Side-chain changes in a minibinder for a streptococcal DUF1310 protein

The target was a DUF1310 family protein from Streptococcus.

Target sequence: MVFKQHTEKEKMIAIAHSAEAMQIYEKHMKANDSRAFSEQGIIHNYKINDSELNYNPMGGMEVTVYVNNDTNKYFQFTILDNGNGKLESGSYIISADLDNDLETNKK

Starting binder sequence: SRALRRYPVVVDVEVDGKRREVPGRPLDVNPAVGARLVLPVTVDGRKVTVDDRIASIKDGVITVNYREQ

Structure prediction before any mutation:
Amino acid sequence: MVFKQHTEKEKMIAIAHSAEAMQIYEKHMKANDSRAFSEQGIIHNYKINDSELNYNPMGGMEVTVYVNNDTNKYFQFTILDNGNGKLESGSYIISADLDNDLETNKK
Amino acid sequence: SRALRRYPVVVDVEVDGKRREVPGRPLDVNPAVGARLVLPVTVDGRKVTVDDRIASIKDGVITVNYREQ
């Protein structure tokens, strides 16, 4: 049934938008931009890309977030579920365009 | 579900002037050289975090460098 396929996507969306997951994204964003979410920071906002949510066959869920409404400026996080409803951070990627902005501000 | 494209990751590690390669976790992104990868790995029994730009993508294999300061 098509219903079951939609249920899996709905579960991924619920995890990606959970408070715990968002705390992970924001922790990493602040680690890269201590002024994140302020006018003085580089990162002002982010948006979760629901359509690109995906399970990694080696474990975890890949979550892409776009920064400042710019699809060329993104993080991709690997979010791990430890089986207790607790989420853990795995590796993450910062797009080249976003990293260029972040590195320019650090100098 | 979309088709996954996995990119094996190799970390080229230099610690105390010695270089070697350690495996990293494969990625499911379409990466570009210059994208920054933050990846926990174990080097010489120690947990370290690689945080550097992707140095190369050759034959589908992502390489990132790690040099301990």
């Amino acid at each position: 049934m098509v219903f079951k396929q939609h249920t899996e996507k709905e579960k991924m969306i619920a995890i990606a938008h959970s408070a715990e997951a968002m705390q992970i994204y924001e922790k990493h964003m602040k680690a890269n931009d201590s002024r994140a979410f302020s006018e003085q920071g580089i990162i002002h906002n982010y948006k979760i890309n629901d359509s690109e949510l995906n399970y990694n066959p080696m474990g975890g869920m890949e979550v892409t977030v776009y920064v400042n409404n710019d699809t060329n400026k993104y993080f991709q996080f690997t979010i791990l579920d430890n089986g207790n409803g607790k989420l853990e951070s795995g590796s993450y990627i910062i797009s080249a365009d976003l990293d260029n902005d972040l590195e320019t501000n650090k100098k | 579900s979309r088709a996954l494209r996995r990119y094996p990751v190799v970390v080229d590690v230099e610690v105390d002037g010695k270089r070697r390669e350690v495996p990293g976790r494969p990625l499911d992104v379409n990466p570009a050289v210059g994208a920054r990868l933050v990846l926990p790995v174990t080097v010489d029994g120690r947990k370290v975090t690689v945080d550097d730009r992707i140095a190369s993508i050759k034959d589908g294999v992502i390489t990132v460098n790690y040099r301990e300061q």

All structures and effects on binding described here were computed, and none was measured.

1. The variant R25K/V29L/R36W gave a predicted loss against the starting sequence, which remained the working design. Binder R25 had hydrogen-bonded to the backbone of target M58 and G59, and binder V29 had rested against target Q76. Binder R36, in strand 4, had paired its backbone with target I94, hydrogen-bonded to N32 and formed salt bridges with D99 and E103. Tryptophan cannot supply that positive charge, but the variant could not be placed reliably on the target, and the loss could not be assigned to any one change.

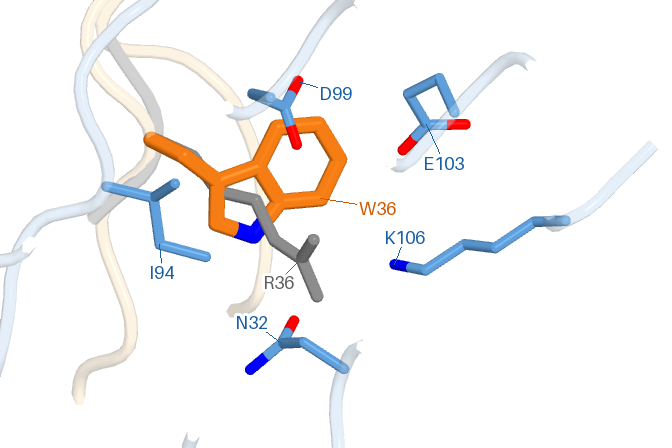
R36W is shown with target N32, I94, D99, E103 and K106, with the old side chain in gray, the new one in orange and target residues in blue. Only one of the repeated predictions is pictured each time, with dashes for its possible hydrogen bonds; only those that persist from model to model count as bonds in the text.

2. R36E was predicted to be damaging. The binder's arginine had lain near target K106, a like charge, but also against the acidic D99 and E103. No dependable bound model emerged for glutamate, which probably lost more by facing two carboxylates than it could gain from one lysine.

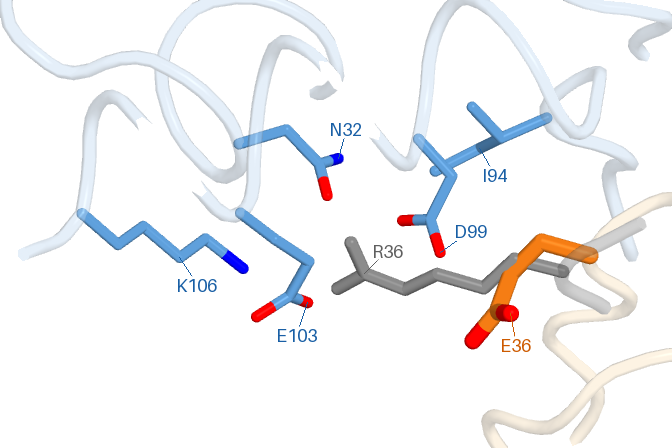
R36E is shown with target N32, I94, D99, E103 and K106.

3. With R25M, predicted affinity was essentially unchanged, and the working design kept arginine. Methionine in this binder loop gave up the hydrogen bonds to the backbone of target M58 and G59 and only grazed S91. Those bonds therefore seemed to contribute little overall, perhaps because water can satisfy the same groups.

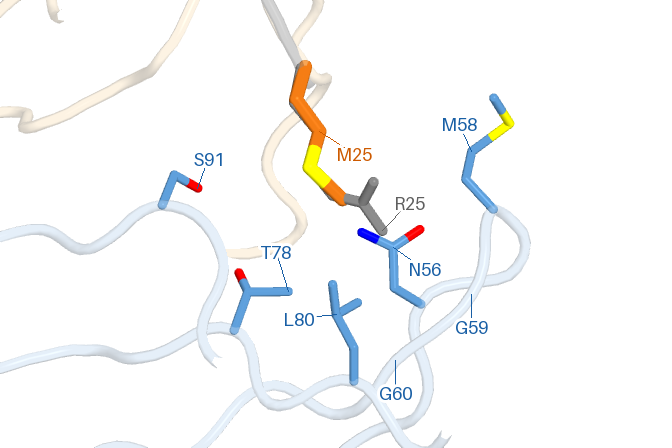
R25M is shown among target N56, M58, G59, G60, T78, L80 and S91.

4. L4S/D28R/R36Y was expected to reduce affinity and was set aside. Binder L4 had lain against target N54 and P57, while binder D28 had hydrogen-bonded to target N54 and touched E62. The third change removed the charge behind the R36 salt bridges, a plausible source of the loss, although the uncertain placement of this variant left the three effects unresolved.

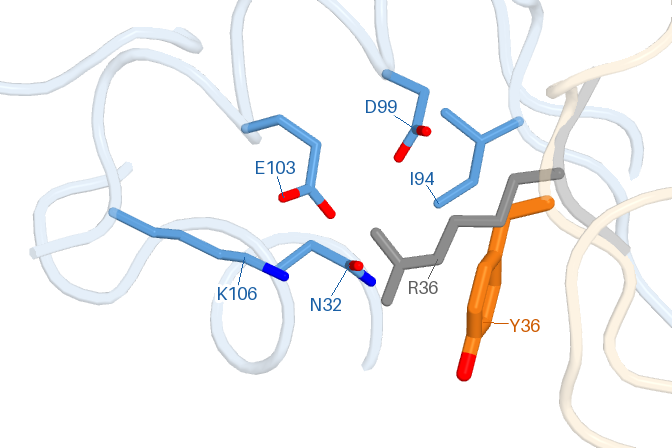
R36Y is shown with target N32, I94, D99, E103 and K106.

5. S1H was predicted to be tolerated, with no clear gain, and was not carried forward. Neither serine nor histidine at the binder's amino terminus made a lasting contact with the target, consistent with the neutral result.

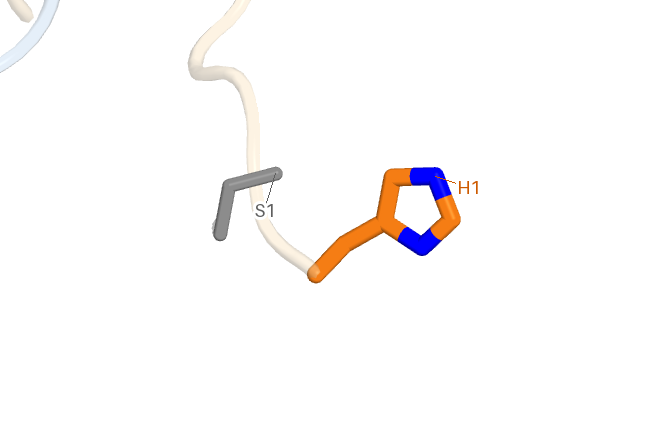
S1H is shown with the old binder overlaid on the new pose and no target residue near enough to draw.

6. R6E produced a predicted gain and entered the working design. Arginine in binder strand 1 had packed against target P57, whereas glutamate only brushed it in this model. A lighter contact did not explain the improvement, although the altered charge of the binder may have played a part.

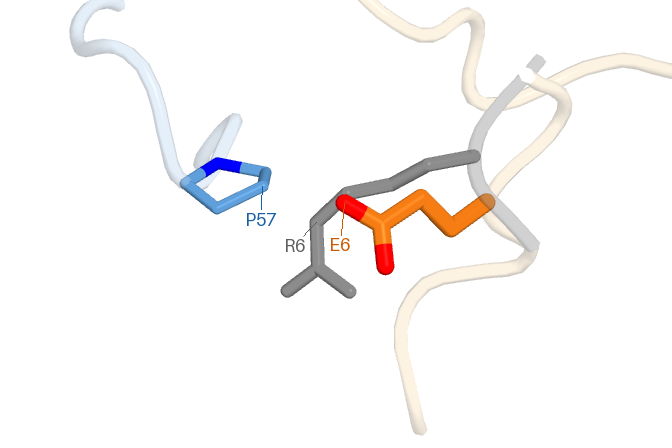
R6E is shown beside target P57.

7. Predicted affinity was much lower for L4M/V38K/R53W, which was discarded. Binder L4 had no persistent contact by this stage. Binder V38, however, had paired its backbone with target Y92 and packed against that residue, and binder R53 had formed a salt bridge with target D99. The variant had no reliable bound arrangement. Placing a charge at a hydrophobic contact and removing a salt bridge could each have contributed.

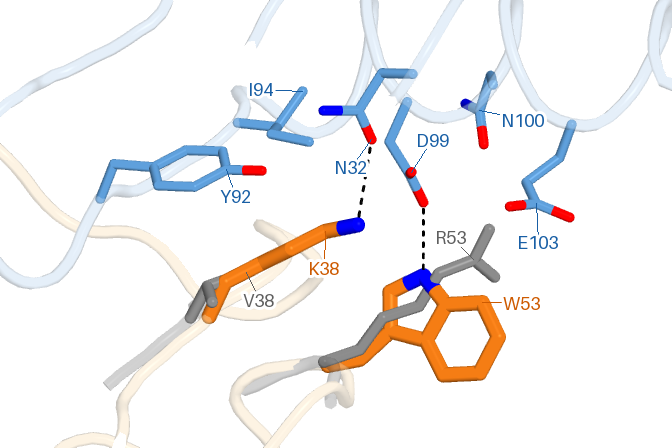
V38K and R53W are shown with target N32, Y92, I94, D99, N100 and E103.

8. D28V brought a large predicted gain and joined R6E in the working design. Aspartate in binder strand 3 had sat against target N54 and E62, with its earlier hydrogen bond no longer present. Valine kept the packing against N54, and its backbone formed hydrogen bonds to target E62 and Q76. Removing a negative charge beside E62 probably let the strand settle closer, helped by valine's preference for an extended backbone.

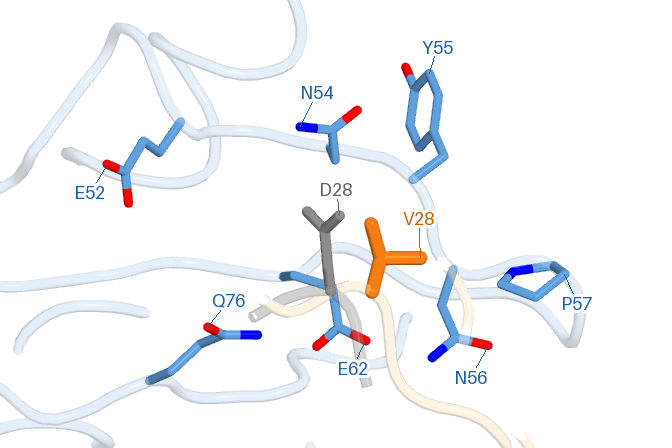
D28V is shown with target E52, N54, Y55, N56, P57, E62 and Q76.

9. L37V was predicted to be severely damaging, so leucine stayed. Both side chains in binder strand 4 packed against target I93, and binder L27 gained a contact there too. Elsewhere, binder R2 lost a salt bridge to target E52, and the V28 backbone lost its hydrogen bond to target E62. The shorter, branched side chain may have shifted how the binder sat, disturbing contacts beyond its own.

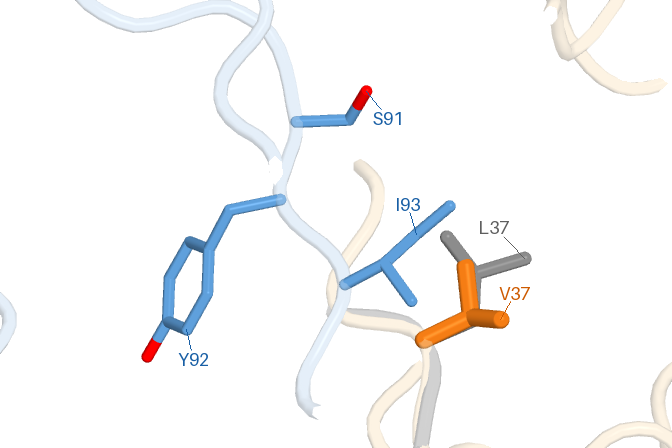
L37V is shown with target S91, Y92 and I93.

10. A large predicted loss followed L27S/G34V/V38Y, and none of these changes was kept. Binder L27 had lightly touched target N56, E62, T78, S91 and I93, and binder G34 had just reached target A96. Replacing glycine restricts the backbone, while tyrosine in place of V38 might have crowded target Y92 and the strand pairing there. With no trustworthy model of the complex, these explanations remained tentative.

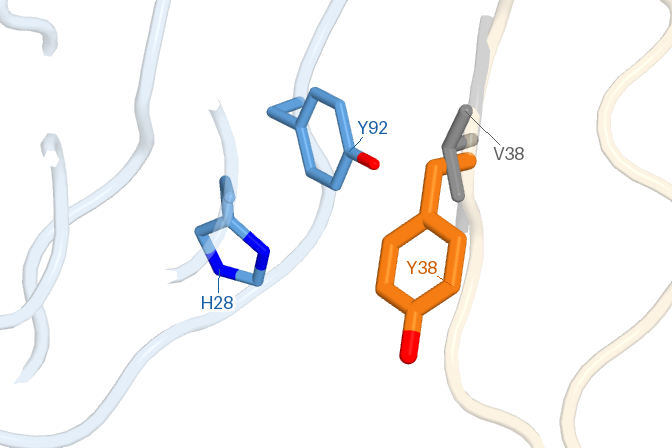
V38Y is shown with target H28 and Y92.

11. Y66H was expected to reduce affinity sharply and was rejected. Neither residue at this site in binder strand 6 contacted the target consistently, so the interface offered no explanation. The tyrosine may instead have supported the binder's own fold.

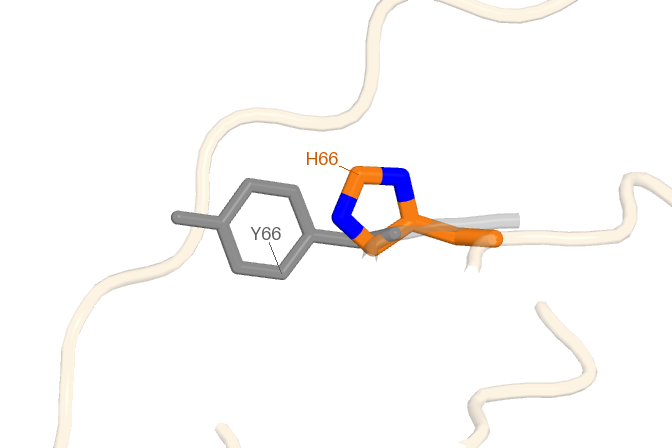
Y66H is shown with no target residue close enough to draw.

12. D52E left predicted affinity about level, and the working design stayed as it was. Neither acidic side chain in binder strand 5 held a contact with the target. The salt bridge between binder R2 and target E52 disappeared without evident cost, suggesting that its loss had not been the main problem with L37V.

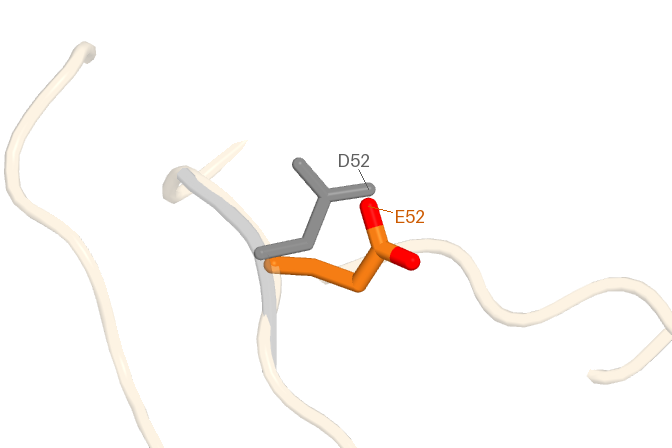
The binder change D52E is shown with no target residue within drawing range.

13. For L27Y, predicted affinity was lower, and leucine was retained. In binder strand 3, leucine had skimmed target N56, E62, T78, S91 and I93, whereas tyrosine kept only a glancing contact with N56. The neighboring V28 backbone also lost its hydrogen bond to target Q76. The larger, rigid ring probably fitted this surface less well and displaced the strand.

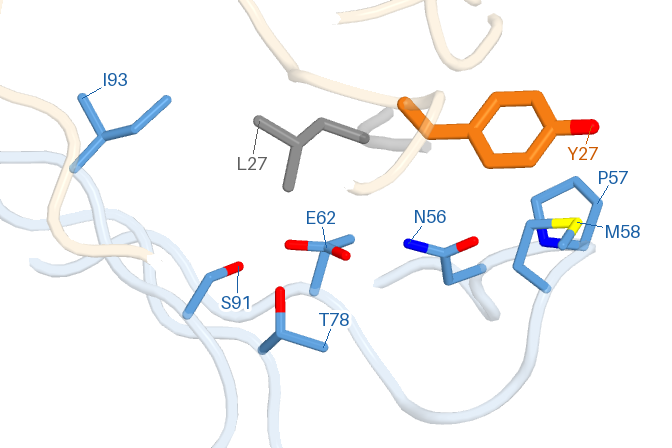
L27Y is shown among target N56, P57, M58, E62, T78, S91 and I93.

14. E6P/V28I/L37K gave a large predicted loss and was dropped. Binder E6 had rested on target P57, binder V28 had engaged target N54, E62 and Q76, and binder L37 had packed against target I93. Proline can disrupt a strand, isoleucine adds bulk, and lysine brings charge to a hydrophobic contact. Any of these could have mattered, as the variant could not be positioned with confidence.

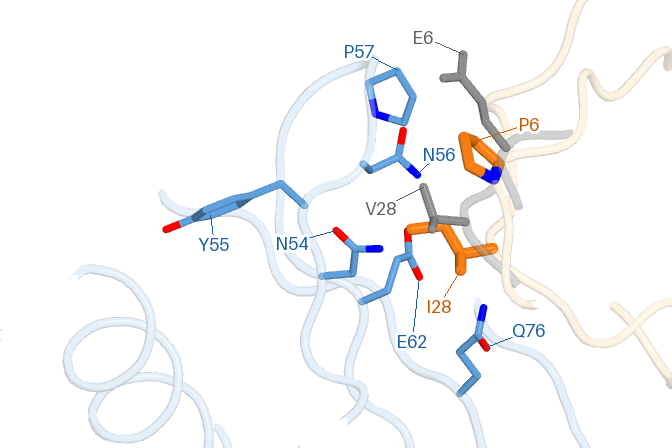
V28I and E6P are shown with target N54, Y55, N56, P57, E62 and Q76.

15. R36Y, now made alone, was predicted to be strongly damaging and was not adopted. Tyrosine preserved the backbone pairing with target I94 and the packing against I94 and D99, and binder L27 gained contact with target I93. However, the hydrogen bond to target N32 and the salt bridge to D99 were gone. Packing apparently could not replace the charge and hydrogen bonding of arginine.

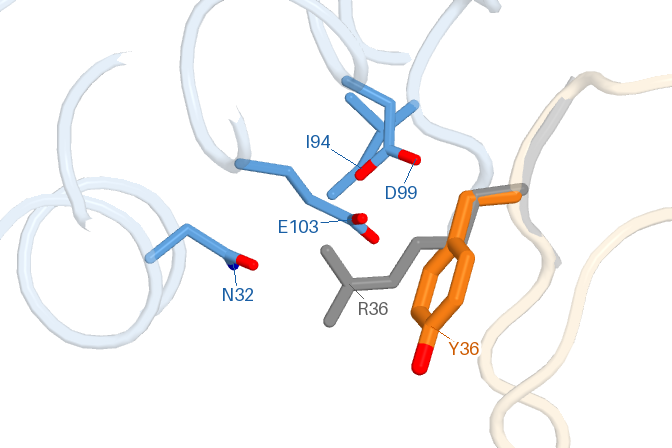
R36Y is shown with target N32, I94, D99 and E103.

16. P8K/D52E/K58E was predicted to be advantageous, and all three changes entered the working design. None of these positions, in binder strands 1 and 5, had a stable target contact before or after, so the contacts did not account for the gain. D52E alone had been neutral, but the effects of the other changes were not separated. A more regular strand or a better distribution of surface charge was possible.

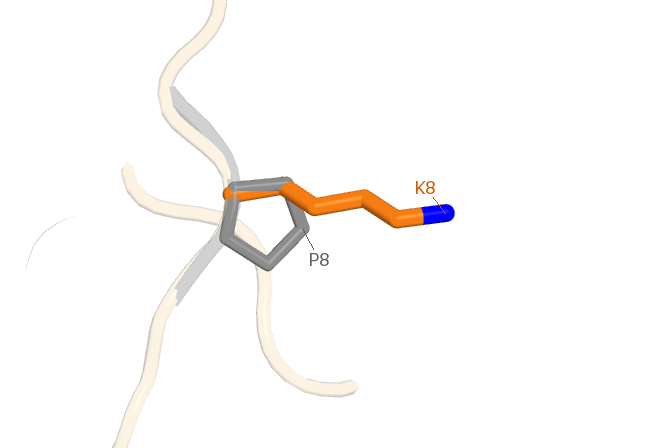
P8K is shown with no target residue near enough to draw.

The best design overall carried R6E/P8K/D28V/D52E/K58E. Its predicted affinity was much higher than that of the starting binder, and its interface was modelled with confidence.

Final binder sequence: SRALREYKVVVDVEVDGKRREVPGRPLVVNPAVGARLVLPVTVDGRKVTVDERIASIEDGVITVNYREQ

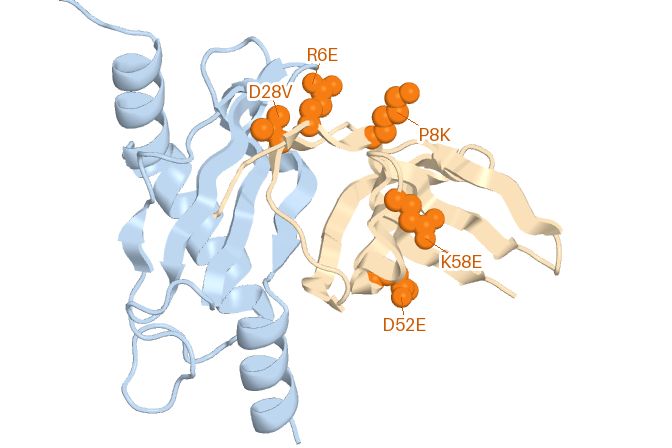
The final complex is shown with the target in pale blue, the binder in pale orange and the side chains that differ from the start as orange spheres.

The predictions favored a binder whose strand 4 paired with the target strand from Y92 to I94. Along it, they preferred arginine at binder position 36 to reach target N32 and D99, and leucine at 37 against target I93. Binder V38 against target Y92 and binder R53 beside target D99 also belonged to this interface, although both were changed only in combinations. In strand 3, the models favored a small hydrophobic valine at 28, with its backbone bonded to target E62 and Q76, and leucine over tyrosine at 27. Glutamate was preferred to arginine at binder position 6, while position 25 tolerated methionine.

The predictions argued against aspartate beside target E62, an acidic or aromatic replacement for binder R36, and shortening binder L37 to valine. They also favored keeping binder Y66 rather than histidine, even though it made no lasting contact with the target.